The target is ribonuclease Z from Parasynechococcus marenigrum.

Target sequence: MQVTFLGTSSGVPTRARNVSAVALRLPQRSEMWLFDCGEGTQHQFLRSDLRLSQLRRVFVTHMHGDHVFGLPGLLASLGLSGSCQDGVDLYGPDPLESFLKGALNTSSTRIGYPLQVHRSRPAAEQGTLLFEDDELTVRCTPLTHRVPAYAYRVDQKPLAGRFDIDKARSLGIPPGPVYAQLKRGESVTLEDGRVIDGTTLCGPERPGVSVMICTDTVFCDAAVELARGVDLLIHESTFAHAEAEMAFQKQHSTSTMAAQTAAEAGVGQLAITHLSPRYVPGNPVSPDDLLKEAQAIFPNTVLAKDFLSLDVKPCCNSS

Starting binder sequence: SFAEELKRLGKEFRSKGSYSAAFLEYMIAALERRVARAKARGEDPEVSEVILEIYREALEEVRSR

Folding the sequences together gives this model.
């Protein structure tokens, strides 16, 4: 899994930072998911190496305009390309469907492909399962914000171990489609009648990786609980620590609240994003100062920038 | 240790900011729930307890003004 930040500003764009969008690339599936779609997200795709034709799922955290106003235009443009015949699934707060219908209907826009909208309502205190297949799960939890808002956690299920090609050759297994089945840990029957269990040709099962997208919220226990042991936490850091009262009143996080969440949840890495546009040249506080504040609490913190890509890697010592 | 670093940072951060009682009460309530949850799970609550004490001391200071 690889994350690419397409927008890292809060509320309004700056010259350097678009409003919220985070892409998750799933290279084994030739598939991409999007978390939020602020205005200009489609233009950010054009400036990236990401292939919008690979989009299959969009997760909307909340209905504030800096997270959703790019979505109708992006979905319409995707339909015109003719590359999304399998359709797109959308996940988000209850008003998401009405917002899209309003924008598309009043502009006489036809999408031309399957478009399903799913509600991100919590049903359990440990997070709600929104999506599951053979490889991946997605869970959500409500956050503490001015409007209904959700964090999303993506977990990759355990992977088959590395394939031992030398052992396969020593057993007389011919190269070809059989190797692909064995690499997946499947059992195959050879032409000589032997049944080969692919798990005997693979090393130890490898742990899957996980990522959580936690945007607009003041410090909240639900975010810490869903983030437990995640390999990469992406968390809003709208304000510097000195602005904690403003963050509280506006129900946003400081750099130090984001790092506290990461430290208490025992995450692998923290990426801070969703920066207030107030931290521009002329302000004595810069985005790098927010990073330094976070690193003082959680050393493995990076500052997100537009077009930054991060590979999601397993935590060291998983016990 | 990380807990010792948090204690040092707590003193430094209090000197840099002005906080309302409402904010401090919010943070204290959240951390009390986390400490209780950690104890119920048999986990070490030390990090959360250190942070909780930082906020409690800050609240006492605000209320003594």
């Amino acid at each position: 899994m690889q994350v690419t930040f397409l927008g890292t500003s809060s509320g309004v764009p700056t010259r350097a930072r678009n409003v919220s969008a985070v892409a998750l690339r799933l290279p084994q599936r030739s598939e991409m998911w999007l978390f939020d779609c602020g205005e200009g997200t489609q233009h950010q795709f054009l400036r990236s190496d990401l292939r919008l034709s690979q989009l299959r799922r969009v997760f909307v955290t909340h209905m504030h305009g800096d997270h959703v106003f790019g979505l109708p235009g992006l979905l319409a443009s995707l339909g015109l390309s003719g590359s999304c015949q399998d359709g797109v699934d959308l996940y988000g707060p209850d008003p998401l469907e009405s917002f899209l219908k309003g924008a598309l209907n009043t502009s006489s826009t036809r999408i031309g492909y399957p478009l399903q909208v799913h509600r991100s309502r919590p049903a359990a205190e440990q997070g709600t399962l929104l999506f599951e297949d053979d490889e991946l799960t997605v869970r959500c939890t409500p956050l503490t914000h001015r409007v209904p808002a959700y964090a999303y956690r993506v977990d990759q299920k355990p992977l088959a171990g590395r394939f031992d090609i030398d052992k396969a050759r020593s057993l007389g297994i011919p190269p070809g489609p059989v190797y692909a089945q064995l690499k997946r840990g499947e059992s195959v029957t050879l032409e000589d009648g032997r049944v080969i269990d692919g798990t005997t040709l693979c090393g130890p099962e490898r742990p899957g990786v996980s990522v959580m997208i936690c945007t607009d919220t003041v410090f909240c226990d639900a975010a810490v609980e869903l983030a437990r042991g995640v390999d990469l936490l992406i968390h809003e850091s709208t304000f510097a620590h000195a602005e904690a009262e403003m963050a509280f009143q506006k129900q946003h996080s400081t750099s130090t609240m984001a790092a506290q969440t990461a430290a208490e949840a025992g995450v692998g890495q923290l990426a801070i994003t969703h920066l207030s546009p107030r931290y521009v040249p002329g302000n004595p506080v810069s985005p790098d100062d927010l990073l330094k504040e976070a690193q003082a609490i959680f050393p493995n913190t990076v500052l997100a920038k537009d077009f930054l890509s991060l590979d999601v890697k397993p935590c060291c010592n998983s016990s | 240790s990380f807990a010792e670093e948090l204690k040092r940072l707590g003193k430094e951060f209090r000197s840099k900011g002005s906080y309302s009682a409402a904010f401090l009460e919010y943070m204290i309530a959240a951390l009390e729930r986390r400490v209780a949850r950690a104890k119920a799970r048999g986990e070490d609550p030390e990090v959360s307890e250190v942070i909780l004490e930082i906020y409690r001391e800050a609240l006492e200071e605000v209320r003594s003004r």

Every structure and outcome here comes from computed predictions, and no affinity is measured.

Suppose someone makes the swaps S20A, M27L and Y55K in the binder. Would that be an upgrade for binding? S20, in a loop, hydrogen-bonds to target E245, M27 in helix 2 rests against target F219, and Y55 in helix 3 grazes target Q260.

Result: No, a large predicted downgrade. The candidate has no reliable bound arrangement. Losing the serine hydroxyl may matter, but the three effects cannot be separated. The starting binder remains the parent sequence, the best design so far and the basis for new swaps.

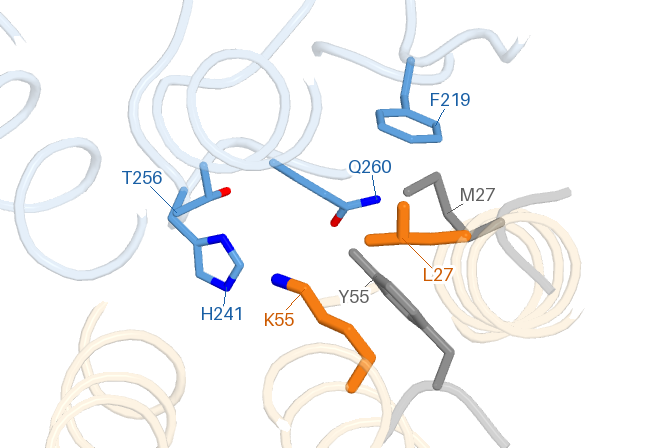
M27L and Y55K near target F219, H241, T256 and Q260, with old side chains gray, new ones orange and target residues blue. Throughout, dashed lines are the polar contacts of just the one model drawn; only those that persist from model to model count as bonds in the text.

Are M27L and R37K likely to hurt the interaction? In helix 2, M27 touches target F219, and R37 forms salt bridges with target D221 and E225.

Result: Yes, they likely hurt it, and neither is kept. L27 still meets F219, while K37 bridges only to D221. Lysine may span the acidic pair less well than arginine's broad charged group, though M27L could also contribute.

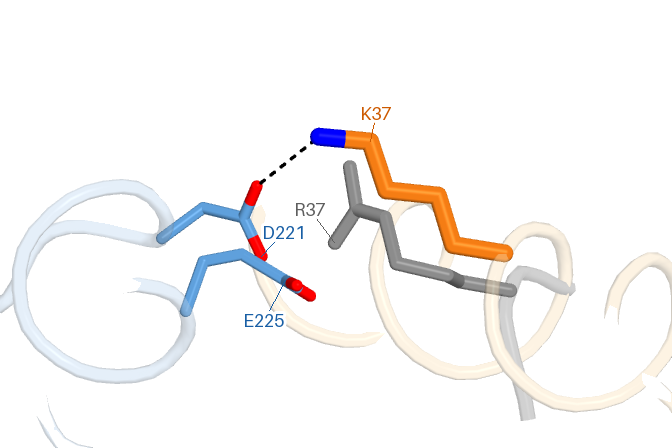
R37K beside target D221 and E225.

Do F23R and Y55I affect how the binder binds? F23 in helix 2 lies against target A244, F248 and M257, while Y55 brushes target Q260.

Result: They seem to: predicted binding weakens greatly, so the parent sequence stands. The model cannot place this candidate with confidence. Putting a charge into a nonpolar patch is a plausible cause, although Y55I is not ruled out.

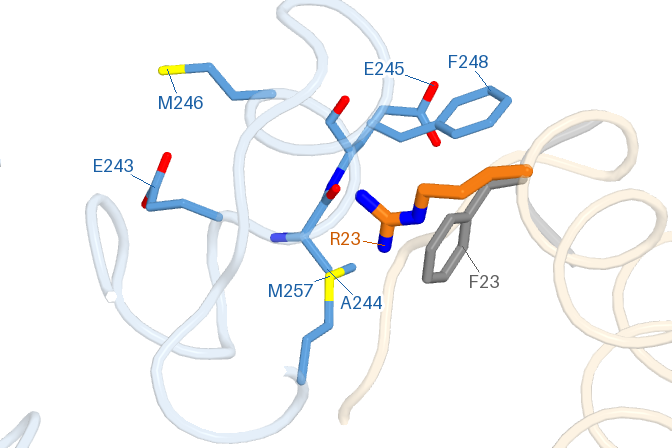
F23R, overlaid on the parent's pose, near target A244, E245, F248 and M257.

Suppose S20D and R41K are swapped in. Is that an upgrade? S20 hydrogen-bonds to target E245, and R41 in helix 2 pairs with target E225 while lying near the target's positive R228.

Result: No, a steep predicted downgrade, and both swaps are dropped. No dependable complex emerges. R41K preserves its charge, whereas S20D would set one acid beside another, making it the likelier suspect.

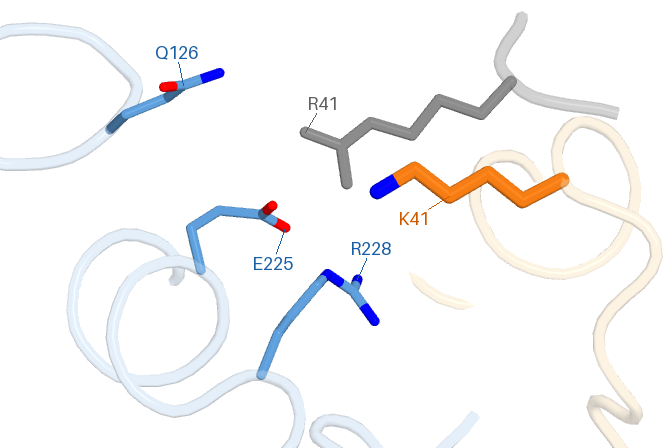
R41K with target Q126, E225 and R228.

Could you say whether R14F and S48T are likely to hurt the interaction? R14 in helix 1 has no lasting contact with the target, and S48 in helix 3 hydrogen-bonds to target E264.

Result: No, they are actually predicted to help, and this candidate becomes the parent sequence. F14 settles against target H241, and T48 against E264. Binder M27 gains contact with target M257, binder L31 with target F219, and binder R33 bridges to target D221, though binder Y19 loses its hydrogen bond to H241. Broader packing may explain the gain, which cannot be assigned to either swap alone.

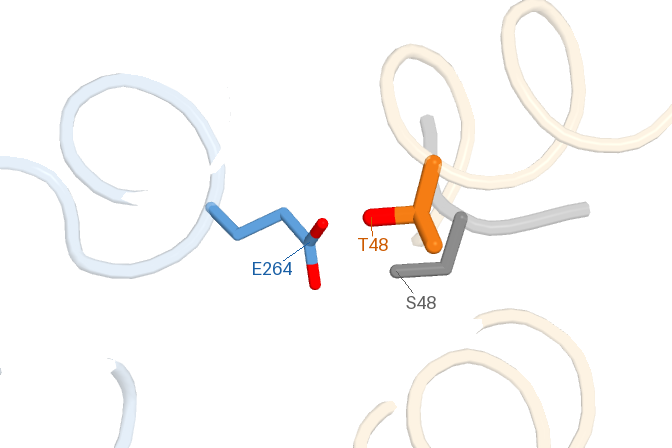
S48T beside target E264.

Can you tell whether F13Y, F23W and M27F affect binding? F13 in helix 1 touches target H241, T256, E293 and A296. F23 meets target A244, F248 and M257, and M27 meets target F219 and M257.

Result: They seem to: modelled binding weakens sharply, and the candidate is set aside. Its placement on the target is uncertain. Each swap enlarges a side chain that is already packed, so crowding is a reasonable guess.

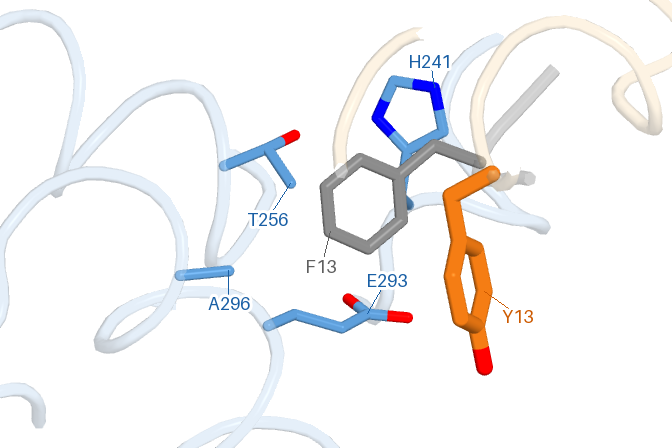
F13Y, overlaid on the parent's pose, among target H241, T256, E293 and A296.

Suppose someone swaps in F14R and M27E. Would binding get an upgrade? F14 leans on target H241, and M27 on target F219 and M257.

Result: No, a large computed downgrade, leaving the parent sequence unchanged. There is no trustworthy bound structure. The reversal at binder position 14 removes a contacting ring, and E27 probably pays a price for bringing charge against nonpolar side chains.

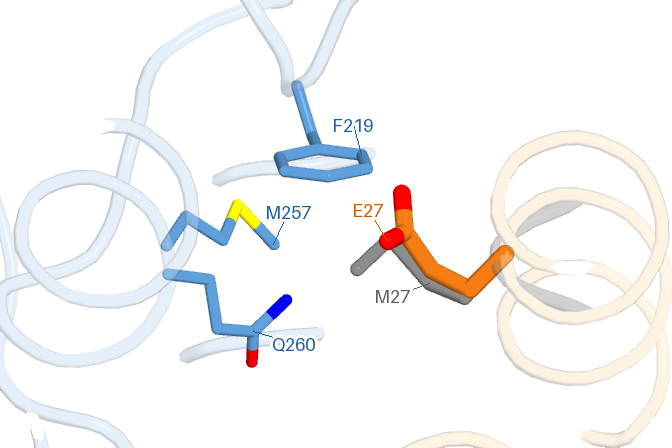
M27E, overlaid on the parent's pose, near target F219, M257 and Q260.

Is Y26W likely to hurt the interaction? Y26 in helix 2 nestles against target V218 and F248 and hydrogen-bonds to the backbone of target F219.

Result: Yes, it is predicted to hurt, so Y26 stays. W26 touches V218, F219 and F248, but the backbone hydrogen bond disappears, as does binder M27's contact with target M257. The larger ring apparently cannot make up for tyrosine's hydroxyl and fit.

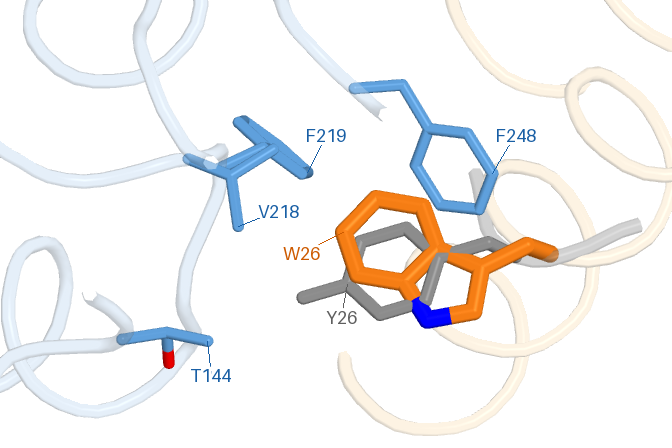
Y26W with target T144, V218, F219 and F248.

Does F23M affect how the binder binds? The ring of F23 sits against target A244, F248 and M257.

Result: It seems to: predicted binding improves, and M23 enters the parent sequence. In this model M23 touches only F248, and binder R33 loses its salt bridge to target D221. The contacts do not explain the gain, though a flexible, uncharged chain may fit here more easily than a rigid ring.

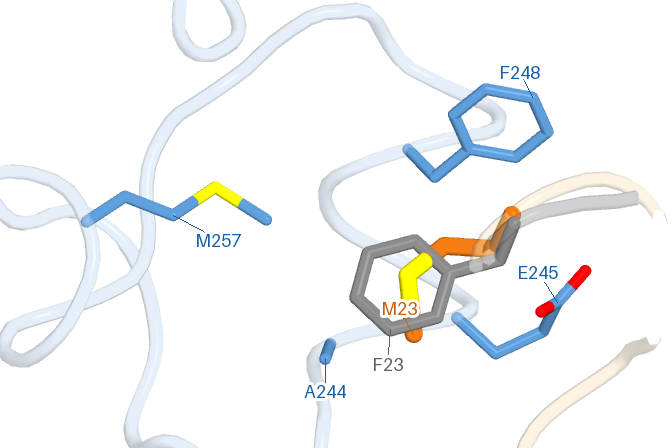
F23M near target A244, E245, F248 and M257.

Suppose the swap is S20E. Would that be an upgrade? In the binder's loop, S20 hydrogen-bonds to target E245 through both backbone and side chain.

Result: No, a large predicted downgrade, and S20 is retained. E20 loses those bonds and puts its negative charge near E245, while binder R34 loses its salt bridge to target E225. Binder F13, M23 and I51 gain some packing, but repulsion and the lost polar contacts probably outweigh it.

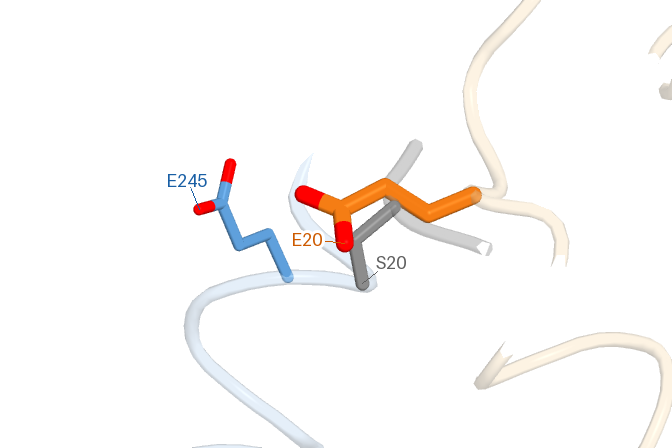
S20E beside target E245.

Would you expect Y26I and R41Q to hurt the interaction? Y26 contacts target V218 and F248 and bonds to the backbone of target F219. R41 bridges to target E225, close to target R228.

Result: Yes, they are expected to hurt badly, and neither carries forward. The model finds no convincing way to dock the candidate. Isoleucine lacks tyrosine's ring and hydroxyl, and glutamine lacks arginine's charge, so either loss could be responsible.

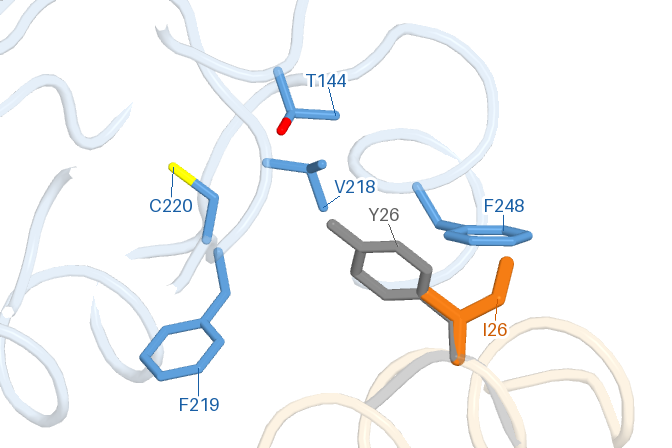
Y26I, overlaid on the parent's pose, near target V218, F219 and F248.

Do L9K, F13L and A30I affect binding? In helix 1, L9 touches target A296, and F13 touches target H241, T256, E293 and I297. A30 in helix 2 rests on target F219.

Result: They seem to: computed binding improves, and all three join the parent sequence. K9 still meets A296, L13 keeps H241, T256 and E293, and I30 reaches target D221 as well as F219. Binder F2 and L6 pick up target A263 and I297 respectively, and binder Y19 regains its hydrogen bond to H241, while binder M27 loses target M257. Isoleucine may fill spare room as leucine lets helix 1 settle, but no swap is tested alone.

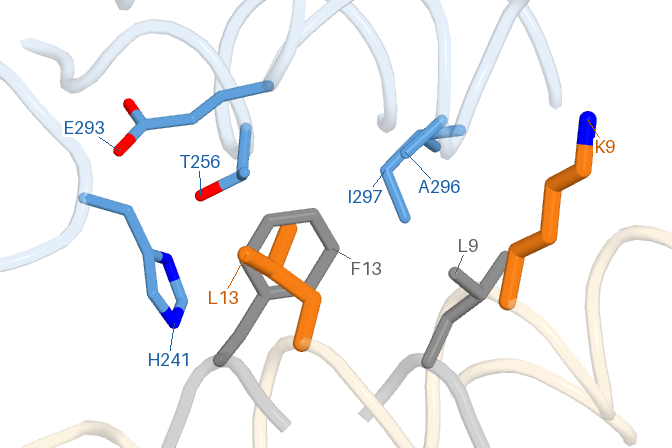
F13L and L9K with target H241, T256, E293, A296 and I297.

Suppose someone introduces G10Y, Y19L and R34Y. Is that an upgrade for binding? G10 in helix 1 skims target I297. Y19 in the loop bonds to target H241 and touches target A244. R34 in helix 2 lies against target V224 and bridges to target D221, E225 and E264.

Result: No, a severe predicted downgrade, so the parent sequence holds. The bound position is unresolved. Removing arginine from the acidic cluster, losing the hydroxyl of Y19 and adding bulk in place of glycine could each contribute.

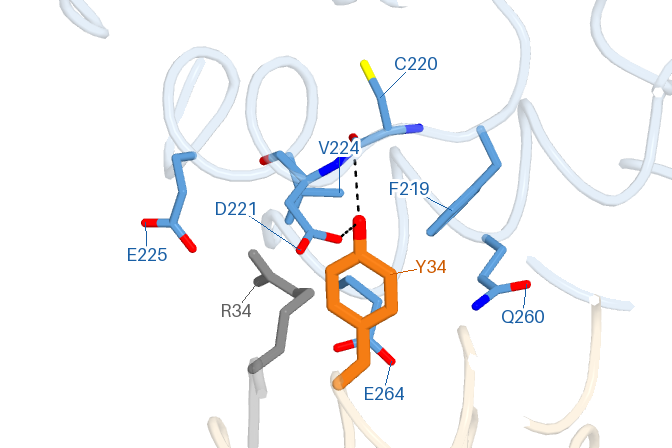
R34Y among target D221, V224, E225 and E264.

Are S18D and A22F likely to harm the interaction? S18 in the loop has no consistent target partner, and A22 in helix 2 only just reaches target F248.

Result: No, the predicted interaction stays about the same, and the swaps are not adopted. D18 grazes target A242 and E245, F22 packs against F248, and binder R41 gains a salt bridge to target E125. These contacts may add little, or the two swaps may offset each other.

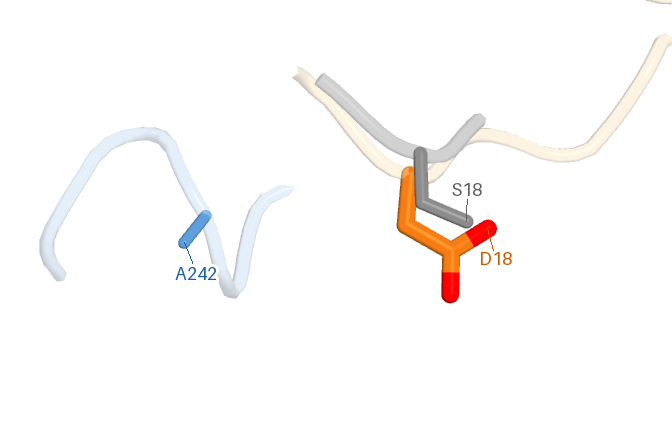
S18D near target A242.

Does A22M alone affect binding? The small side chain of A22 makes only glancing contact with target F248.

Result: It doesn't appear to in the prediction, so A22 stays. M22 rests against F248, as F22 does, which suggests that extra nonpolar contact from this position brings little benefit.

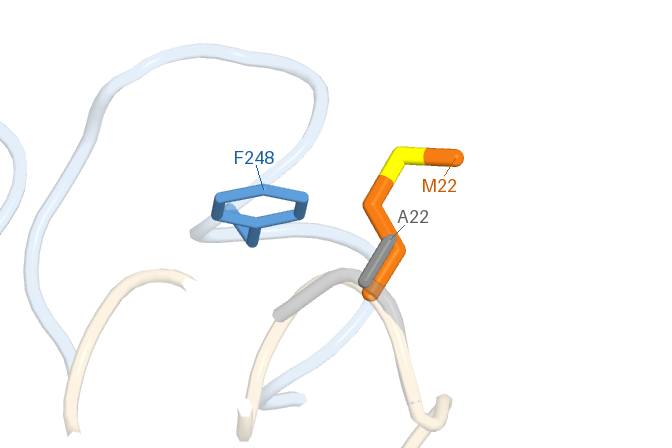
A22M beside target F248.

Suppose R37N and E43R go in together. Would that be an upgrade? R37 bridges to target D221 and E225, and E43, in the loop after helix 2, pairs with target R228.

Result: No, the prediction is more of a wash, and the parent sequence is unchanged. N37 has no stable contact, while R43 bridges to E225 and lies against the like-charged R228. The new arginine may compensate for the one removed.

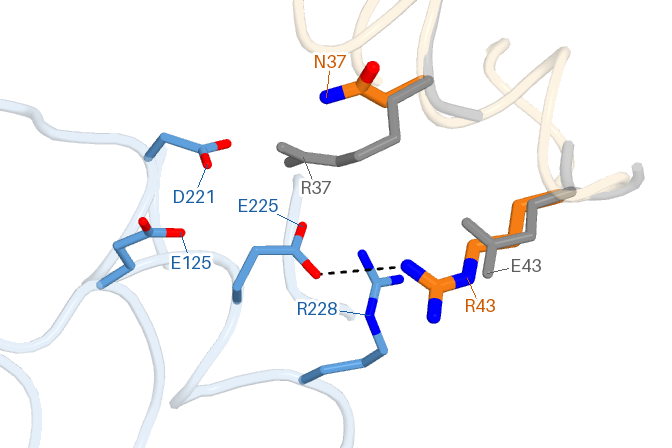
E43R and R37N with target E125, D221, E225 and R228.

Could you say whether V47I is likely to hurt the interaction? V47 in helix 3 touches target A263 and E264.

Result: No, the modelled interaction stays much the same, and V47 remains. I47 meets the same residues, so its extra carbon seems tolerated without adding anything useful.

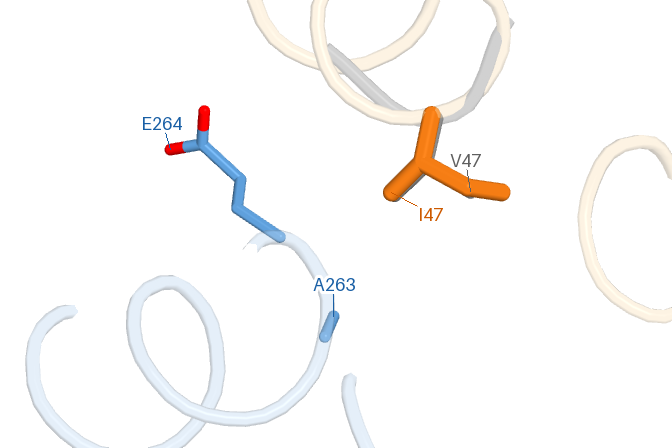
V47I beside target A263 and E264.

The best design overall carries L9K, F13L, R14F, F23M, A30I and S48T. It is predicted to bind far better than the starting binder, with a confidently modelled interface.

Final binder sequence: SFAEELKRKGKELFSKGSYSAAMLEYMIAILERRVARAKARGEDPEVTEVILEIYREALEEVRSR

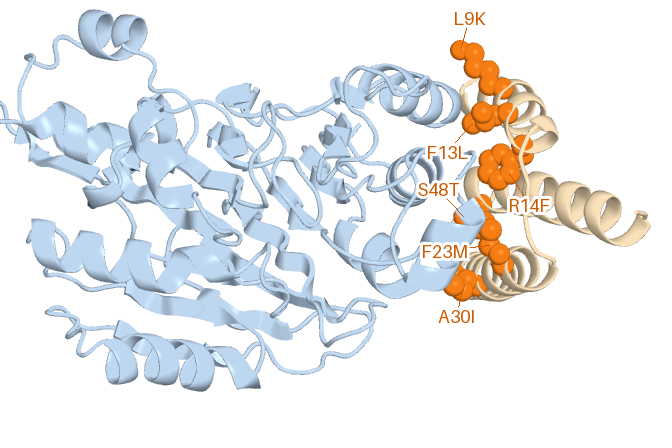
The whole final complex, with the target pale blue, the binder pale orange and side chains that differ from the start as orange spheres.

The predictions favor uncharged packing from helix 2 against target V218, F219, A244 and F248. On the binder, that means flexible methionine at 23, nonpolar M27, I30 and L31, and tyrosine at 26 for its hydrogen bond to the target backbone. Binder L13 and F14 cover target H241, and binder V47, T48 and I51 lie against target E264, although L13, F14, I30 and T48 are supported only as parts of combined swaps.

Around this packing, the predictions favor a small hydrogen-bonding serine at binder position 20, facing target E245, and arginines such as binder R34 and R37 facing the acidic target patch around D221 and E225. They disfavor glutamate at binder position 20 and tryptophan at 26. Less certainly, because those swaps come in groups, they disfavor charge or larger rings at 23 and 27 and the loss of R34. Extra bulk at binder position 22 or 47 brings no predicted gain.